# Mutating a minibinder against a Vibrio DUF2846 protein

The target is a DUF2846 domain-containing protein from Vibrio: MKNALTITILSILLTGCASTPVSNRDAKPSSKVISDEFSKKIAGYASLIVKRDSGFSGSACSSRIYLNGVAVVDLDTGEYYKAYLQPGDYVISAKPNGVCGGGLYETTIRASENQSLTYRIGYGSNGDYFIVPTAF

The starting binder has 63 residues: NKYLKIQLKNLSYLRYFLSEFIKKNPDGGENTKRAKKRLKIVEEKEEEVTVKIIKEAAKELHQ

In silico complex, binder last:
Amino acid sequence: MKNALTITILSILLTGCASTPVSNRDAKPSSKVISDEFSKKIAGYASLIVKRDSGFSGSACSSRIYLNGVAVVDLDTGEYYKAYLQPGDYVISAKPNGVCGGGLYETTIRASENQSLTYRIGYGSNGDYFIVPTAF
Amino acid sequence: NKYLKIQLKNLSYLRYFLSEFIKKNPDGGENTKRAKKRLKIVEEKEEEVTVKIIKEAAKELHQ
């Protein structure tokens, strides 16, 4: 039992070296907020959490997040950004800073009244960012 | 806009190249000082083009 738990933990750590999702409880708020345009909690607005996966991949640089072309935050690994969105459609985008290669990745979000939305970003095996919805 | 996306790709490669040069040559004297000045200009232009691309996409989404 103890040996099987130890092997499982070690296997998870080894497989998580590149990029690993972070729970909402474990993610830290970003200290590098750029714009507060979407920071005000308003009745009826959707809430959005964008988390950056933990791990070594891309850890030398931050990821800049944009909502409809407004730069909102630079996220380090394991950090989150929280926004409140008036119902409607948004382009969410991410781009690497500094010494990291890769290009702009973008997708769309449909925000509904009082919806809770969670997205995560990370590095894929090709070295590019991805942005995908995540449960929780 | 295809032209803007090509411009962004070129700016991003230049940012990466200048950042790597500075990282590898932290005490490189005048060449490193010059690279840092150029990097700031490139980063500012890269951000400008990035925002323009995203705003065009957002405009199309909201049509």
């Amino acid at each position: 039992m103890k040996n099987a738990l130890t092997i499982t933990i070690l296997s998870i750590l080894l497989t998580g070296c590149a990029s690993t999702p972070v729970s909402n409880r474990d993610a830290k708020p970003s200290s590098k907020v750029i714009s507060d345009e979407f920071s005000k909690k308003i009745a009826g607005y959707a809430s959005l959490i964008v988390k950056r996966d933990s791990g070594f991949s891309g850890s030398a640089c931050s990821s800049r997040i944009y909502l409809n072309g407004v730069a909102v935050v630079d996220l380090d690994t394991g950090e989150y950004y929280k926004a409140y969105l008036q119902p409607g459609d948004y382009v969410i985008s991410a781009k690497p800073n500094g010494v990291c290669g890769g290009g702009l990745y973008e997708t769309t979000i449909r925000a509904s009244e009082n919806q809770s939305l969670t997205y995560r970003i990370g590095y894929g095996s090709n070295g590019d960012y991805f942005i995908v919805p995540t449960a929780f | 806009n295809k032209y803007l996306k090509i411009q962004l790709k070129n700016l991003s490669y230049l940012r990466y190249f200048l950042s790597e040069f500075i990282k590898k040559n932290p005490d490189g004297g005048e060449n490193t000082k010059r690279a840092k000045k150029r990097l700031k200009i490139v980063e500012e232009k890269e951000e400008e083009v990035t925002v323009k691309i995203i705003k065009e996409a957002a405009k199309e989404l909201h049509q």

The site on the target combines strand residues, including R64, Y66, D89, V91 and K95, with loop residues N68, G69, N97 to G101, and L104. The binder's first helix meets the loop around target V99, while its second lies across the strands.

All structures and binding outcomes here are computed predictions, not laboratory measurements. Each round mutates the incumbent, the best design so far, and is judged against it.

## Y to K at position 16

Does Y to K at position 16 cost us anything in binding?

Yes, predicted binding falls sharply. Y16, on the first helix, rests against target V99, and with lysine the binder has no reliable placement. Losing the ring's nonpolar contact may be responsible. The starting design stays.

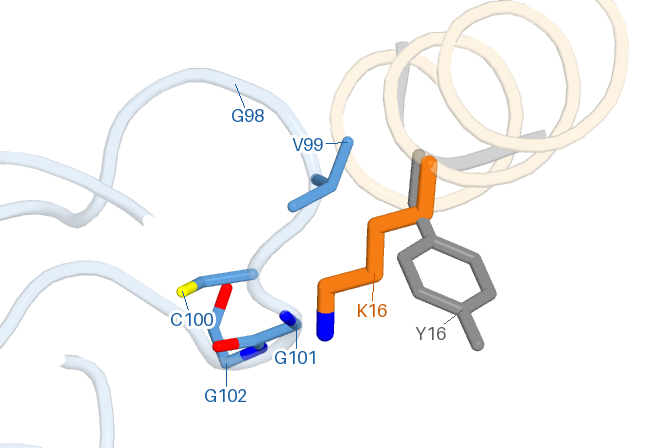
Y to K at position 16, overlaid on the earlier pose, with the old side chain gray, the new one orange and target G98 to G102 blue. Throughout, dashed lines are the polar contacts of just the one model drawn; the discussion ignores those that don't recur across predictions.

## E to I at position 46

Should E to I at position 46 go into affinity maturation?

No, it is predicted to undermine binding badly. E46, on the second helix, forms a salt bridge with target K95. Isoleucine cannot pair with that charge, which may be why no dependable complex emerges.

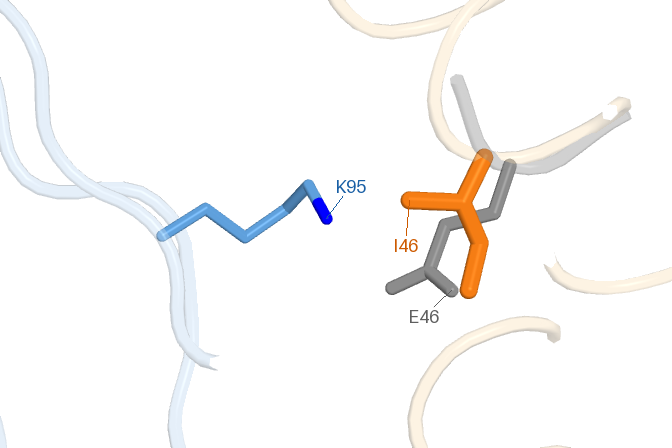
E to I at position 46, overlaid beside target K95.

## K to T at position 55

Suppose K to T at position 55 were introduced. What would happen to binding?

It would probably weaken greatly. Binder K55 lies against target G69, whereas the variant's position is uncertain. Short, branched threonine may lack the reach, and it is less suited to a helix.

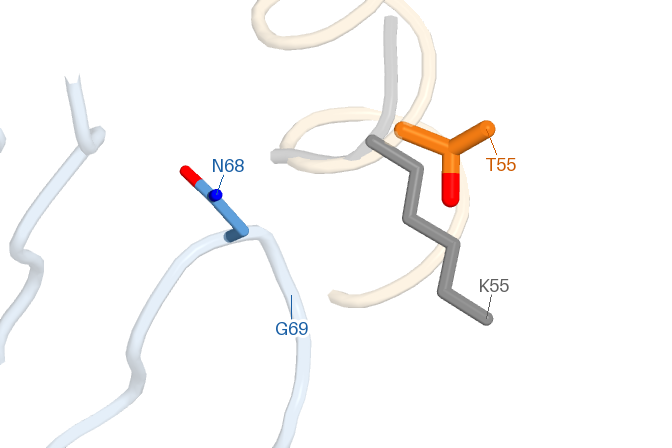
K to T at position 55, overlaid near target N68 and G69.

## E to L at position 47

What is the expected outcome of E to L at position 47?

Probably much diminished binding. Binder E47 makes a salt bridge to target R64, and both touches and hydrogen-bonds to target Y66. Leucine can supply neither polar interaction, a plausible reason the variant fails to dock convincingly.

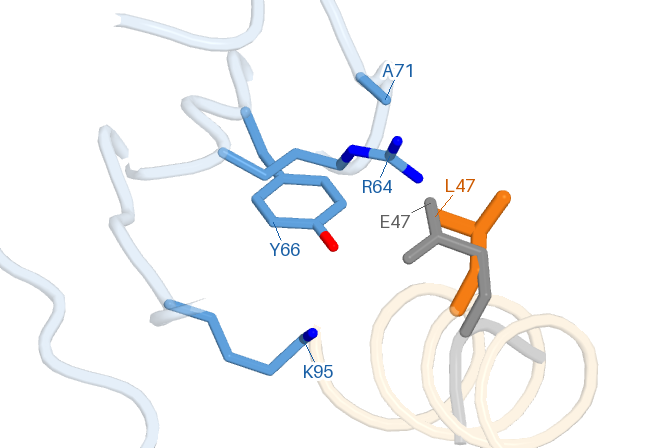
E to L at position 47, overlaid near target R64 and Y66.

## L to D at position 61

Where does L to D at position 61 belong: stronger binder, weaker binder or no change?

Far weaker, by prediction. Binder L61 nestles against target D89, Y90 and T108. Aspartate removes nonpolar bulk and may repel target D89, and the model cannot place the variant reliably.

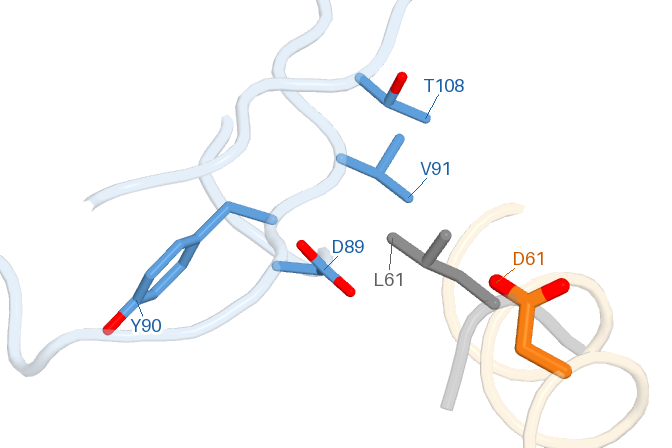
L to D at position 61, overlaid near target D89, Y90 and T108.

## K to S at position 55 and H to R at position 62

Do K to S at position 55 and H to R at position 62 cost any binding?

Yes, the predicted loss is large. Binder K55 touches target G69, and binder H62 hydrogen-bonds to the backbone of target D89. With both replaced, no clear binding arrangement remains, and neither mutation can be blamed alone.

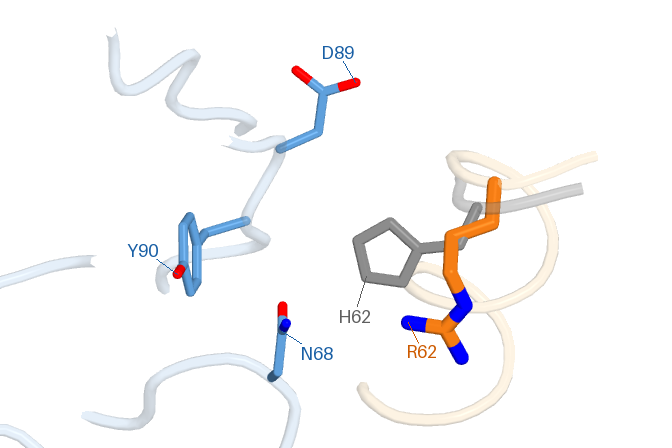
H to R at position 62, with target N68, D89 and Y90.

## K to V at position 23 and L to K at position 61

Should K to V at position 23 and L to K at position 61 be taken forward?

No, they seem to weaken predicted binding. Binder position 23 goes from no steady contact to grazing target V99. Binder K61 only brushes target D89 and V91, losing leucine's packing, which seems the likelier cause. Binder S19 gains contact with target G98, but binder K55 and A58 lose target G69 and N68, respectively.

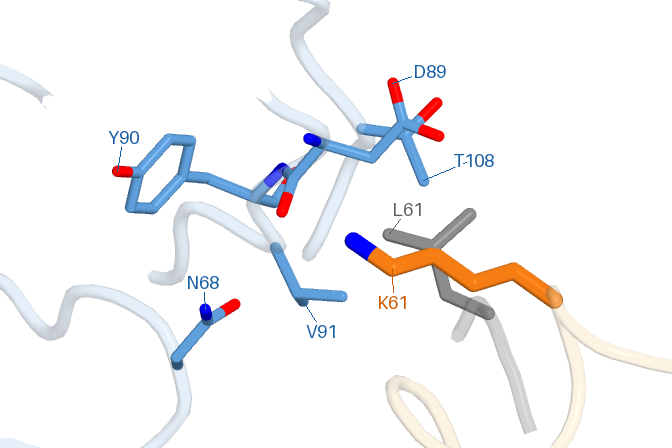
L to K at position 61, with target D89, Y90, V91 and T108.

## K to L at position 24 and A to V at position 58

Suppose K to L at position 24 and A to V at position 58 were introduced. How would binding respond?

It is predicted to improve greatly, and this pair becomes the incumbent. Binder position 24 has no steady target contact before or after. Binder A58 touches target N68, while the larger V58 also reaches target V91, perhaps filling spare space.

Elsewhere, binder I53 gains contact with target L104, binder K55 hydrogen-bonds to the target's N68 backbone, and binder I54 loses target V91. The contacts point toward valine, but neither mutation is tested alone.

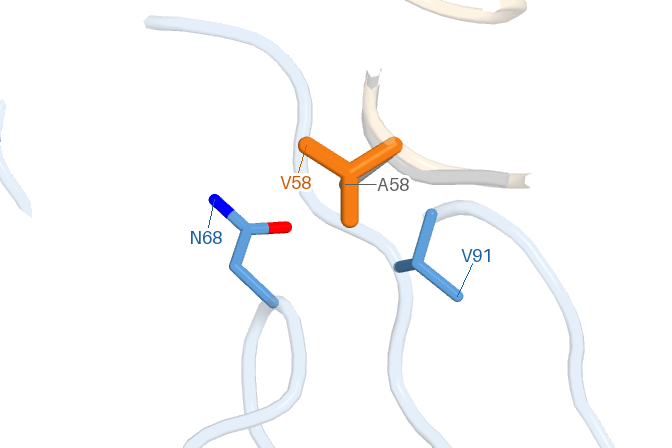
A to V at position 58, with target N68 and V91.

## A to S at position 57 and L to A at position 61

What should we expect from A to S at position 57 and L to A at position 61?

Probably diminished binding. Binder S57 hydrogen-bonds to target E106, which alanine only grazes. However, binder A61 merely skims target V91 and T108, and binder K55 loses its hydrogen bond. The new bond apparently cannot offset that loss and the missing leucine packing.

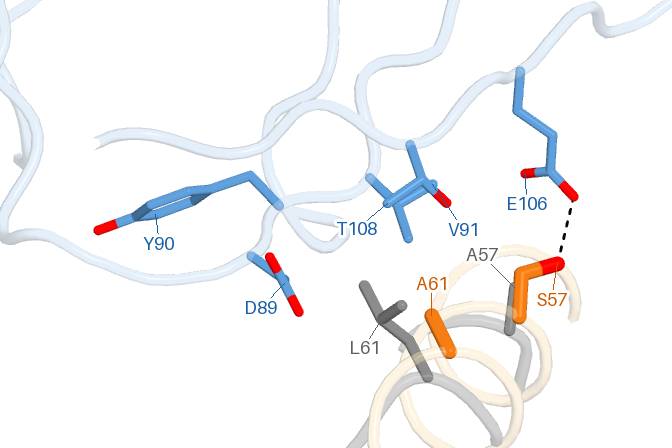
A to S at position 57 and L to A at position 61, with target D89, V91, E106 and T108.

## Y to R at position 16

Does Y to R at position 16 give a stronger binder, a weaker one or no change?

A stronger one, by prediction, so R16 joins L24 and V58 in the incumbent. Where tyrosine leans on target V99, arginine hydrogen-bonds to that residue's backbone and lies along target C100 and G101. Binder S19 also gains contact with target G98. This glycine-rich loop offers accessible backbone, which likely suits arginine's long reach and hydrogen-bond donors.

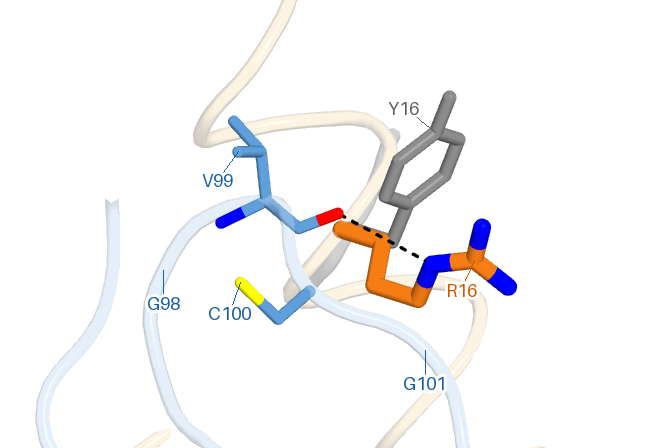
Y to R at position 16, with target G98 to G101.

## R to K at position 16

Does R to K at position 16 cost us anything?

Yes, a great deal of predicted binding. Arginine's hold on target V99 to G101 gives way to an uncertain placement. Lysine keeps the positive charge, so the loop appears to need arginine's flat, hydrogen-bonding head more than charge alone.

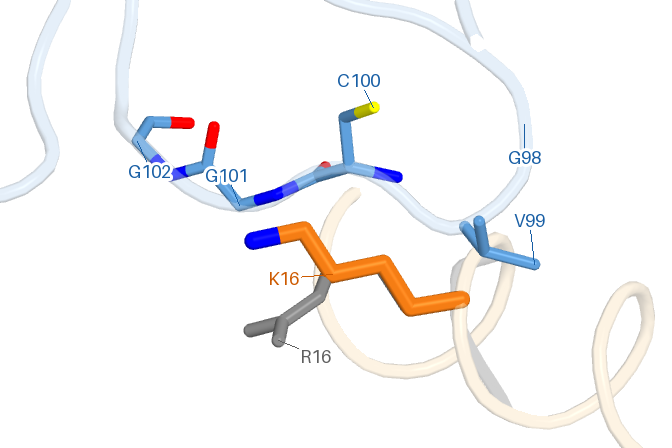
R to K at position 16, overlaid beside target G98 to G102.

## H to W at position 62

Does H to W at position 62 belong in affinity maturation?

No, computed binding drops steeply. Binder H62 hydrogen-bonds to the backbone of target D89, and the variant finds no convincing fit. Tryptophan may be too bulky to make that bond in the same geometry.

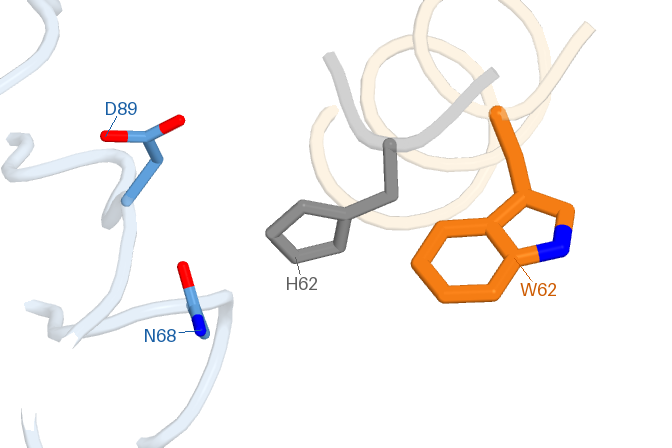
H to W at position 62, overlaid near target N68 and D89.

## R to W at position 15

Suppose the binder carried R to W at position 15. What would happen?

Binding would probably weaken. Binder R15 hydrogen-bonds to the backbone of target G98 and C100, whereas tryptophan simply rests on target G98 and V99. Binder R16 also loses its bond to target V99 and contact with C100, and binder L8 leaves target L104. Bulk seems a poor substitute for backbone bonding here.

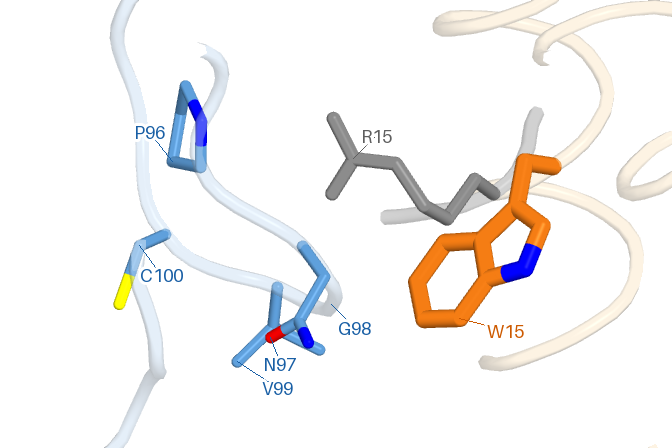
R to W at position 15, with target P96 to C100.

## K to Y at position 55

What is the expected effect of K to Y at position 55?

Probably far weaker binding. Binder K55 now donates a hydrogen bond to the backbone of target N68. Tyrosine's rigid ring may be unable to imitate that flexible reach, and the complex becomes poorly defined.

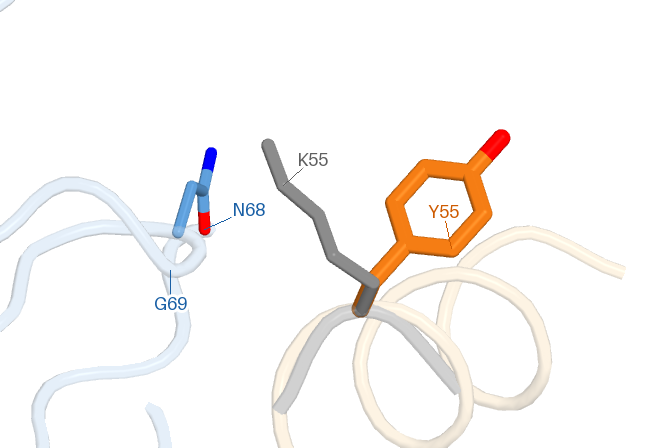
K to Y at position 55, overlaid near target N68 and G69.

## E to L at position 47, on the current incumbent

Which bin does E to L at position 47 fall into now: stronger, weaker or unchanged?

Much weaker in the prediction, again without a trustworthy placement. Binder E47 still bonds to target R64 and Y66 in the incumbent, and gains elsewhere apparently do not make those links dispensable.

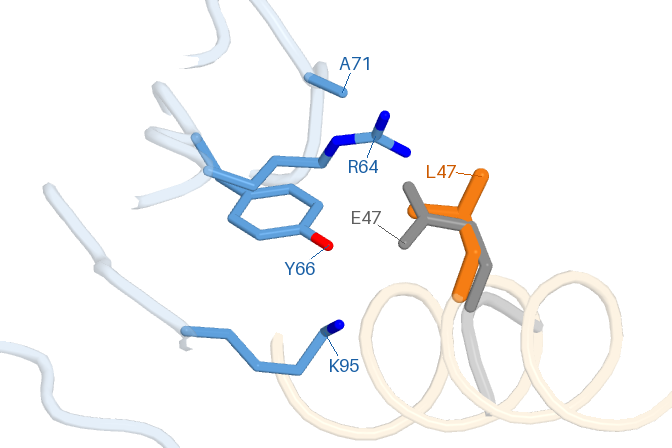
E to L at position 47, overlaid near target R64, Y66, A71 and K95.

## L to F at position 61 and H to F at position 62

Is there a binding cost to L to F at position 61 with H to F at position 62?

Yes, a heavy one is predicted, and docking becomes unreliable. Phenylalanine cannot reproduce histidine's hydrogen bond to target D89, and it may crowd leucine's place by target Y90 and T108. This round cannot separate the effects.

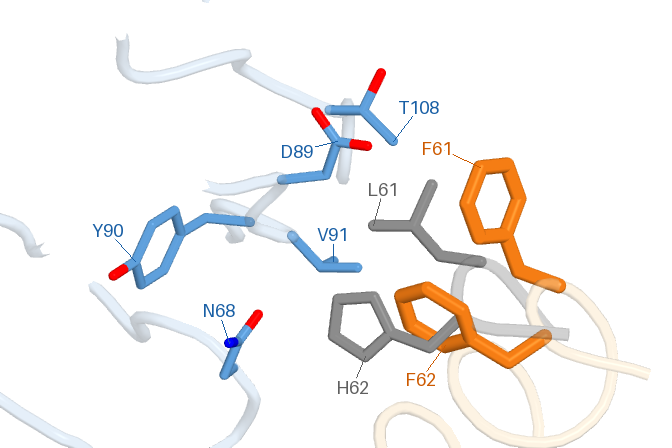
L to F at position 61 and H to F at position 62, overlaid near target D89, Y90 and T108.

## R to K at position 16 and L to A at position 61

Should R to K at position 16 and L to A at position 61 be adopted?

No, they seem to undermine modelled binding severely, leaving no settled pose. The pair removes both arginine's contacts with target V99 to G101 and leucine's with target D89, Y90 and T108, plausibly loosening both helices.

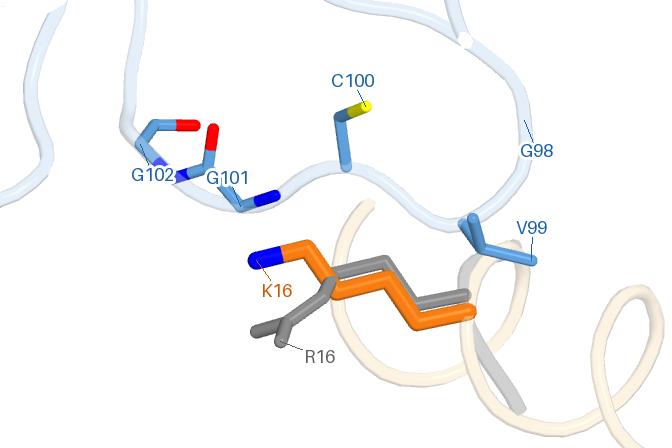
R to K at position 16, overlaid on the earlier pose by target G98 to G102.

## T to M at position 50

Suppose T to M at position 50 were made. What would binding do?

It would probably weaken greatly. Methionine touches target Y66, K95 and L104, just as threonine does. Binder A57 gains contact with target V91, while binder I54 loses target L104. Crowding is possible, but these contacts do not explain so large a drop.

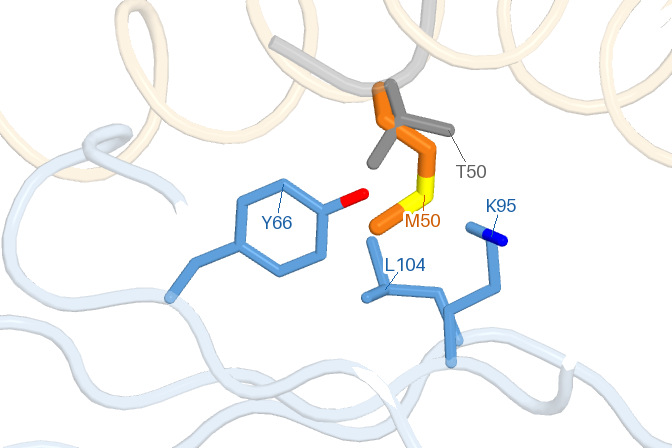
T to M at position 50, with target Y66, K95 and L104.

## E to M at position 20

What is the expected binding outcome of E to M at position 20?

Probably improved binding, and the mutation is kept. Binder E20 scarcely reaches target V99, while methionine settles against it. A flexible nonpolar chain likely suits valine better than a charged carboxylate does.

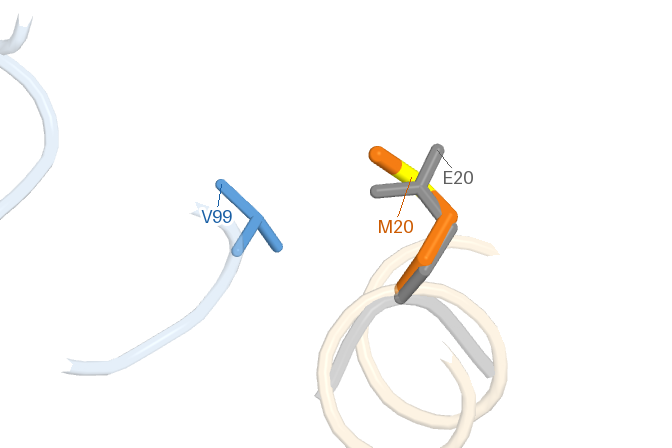
E to M at position 20, with target V99.

## What does this target want from a binder?

The best design combines Y to R at position 16, E to M at position 20, K to L at position 24 and A to V at position 58. It is predicted to bind far better than the start, with a confidently modelled interface.

Its sequence is: NKYLKIQLKNLSYLRRFLSMFIKLNPDGGENTKRAKKRLKIVEEKEEEVTVKIIKEAVKELHQ

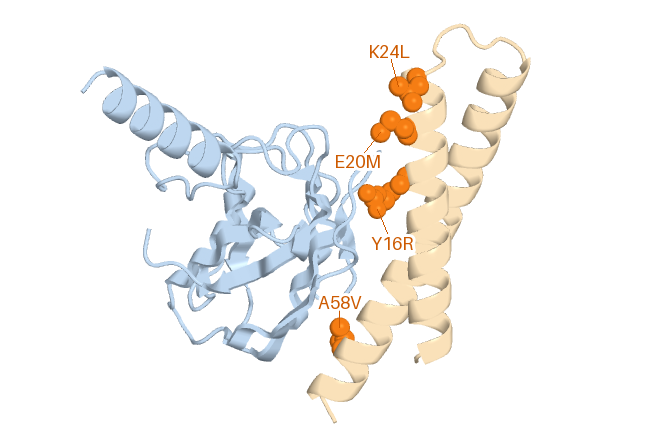
The final complex, with the target pale blue, the binder pale orange and the mutated side chains as orange spheres.

On the first helix, the predictions favor arginines at positions 15 and 16 to bond with the backbone of the target's N97 to G101 loop. Binder S19 adds another such bond, and nonpolar M20 covers target V99.

On the second helix, they favor glutamate at 47 for target R64 and Y66, with lysine at 55 and histidine at 62 for the target backbone at N68 and D89. Binder T50 and I54 cover target Y66 and L104, with binder L8 and I53 also meeting the latter. Valine at 58, tested only alongside leucine at 24, and leucine at 61 complete the packing.

The predictions argue against lysine at 16, tryptophan at 15 or 62, methionine at 50, threonine or tyrosine at 55, and leucine at 47. Isoleucine at 46 also fares badly, although binder E46 is not among the final contacts. Every variant that replaces binder L61 loses predicted binding.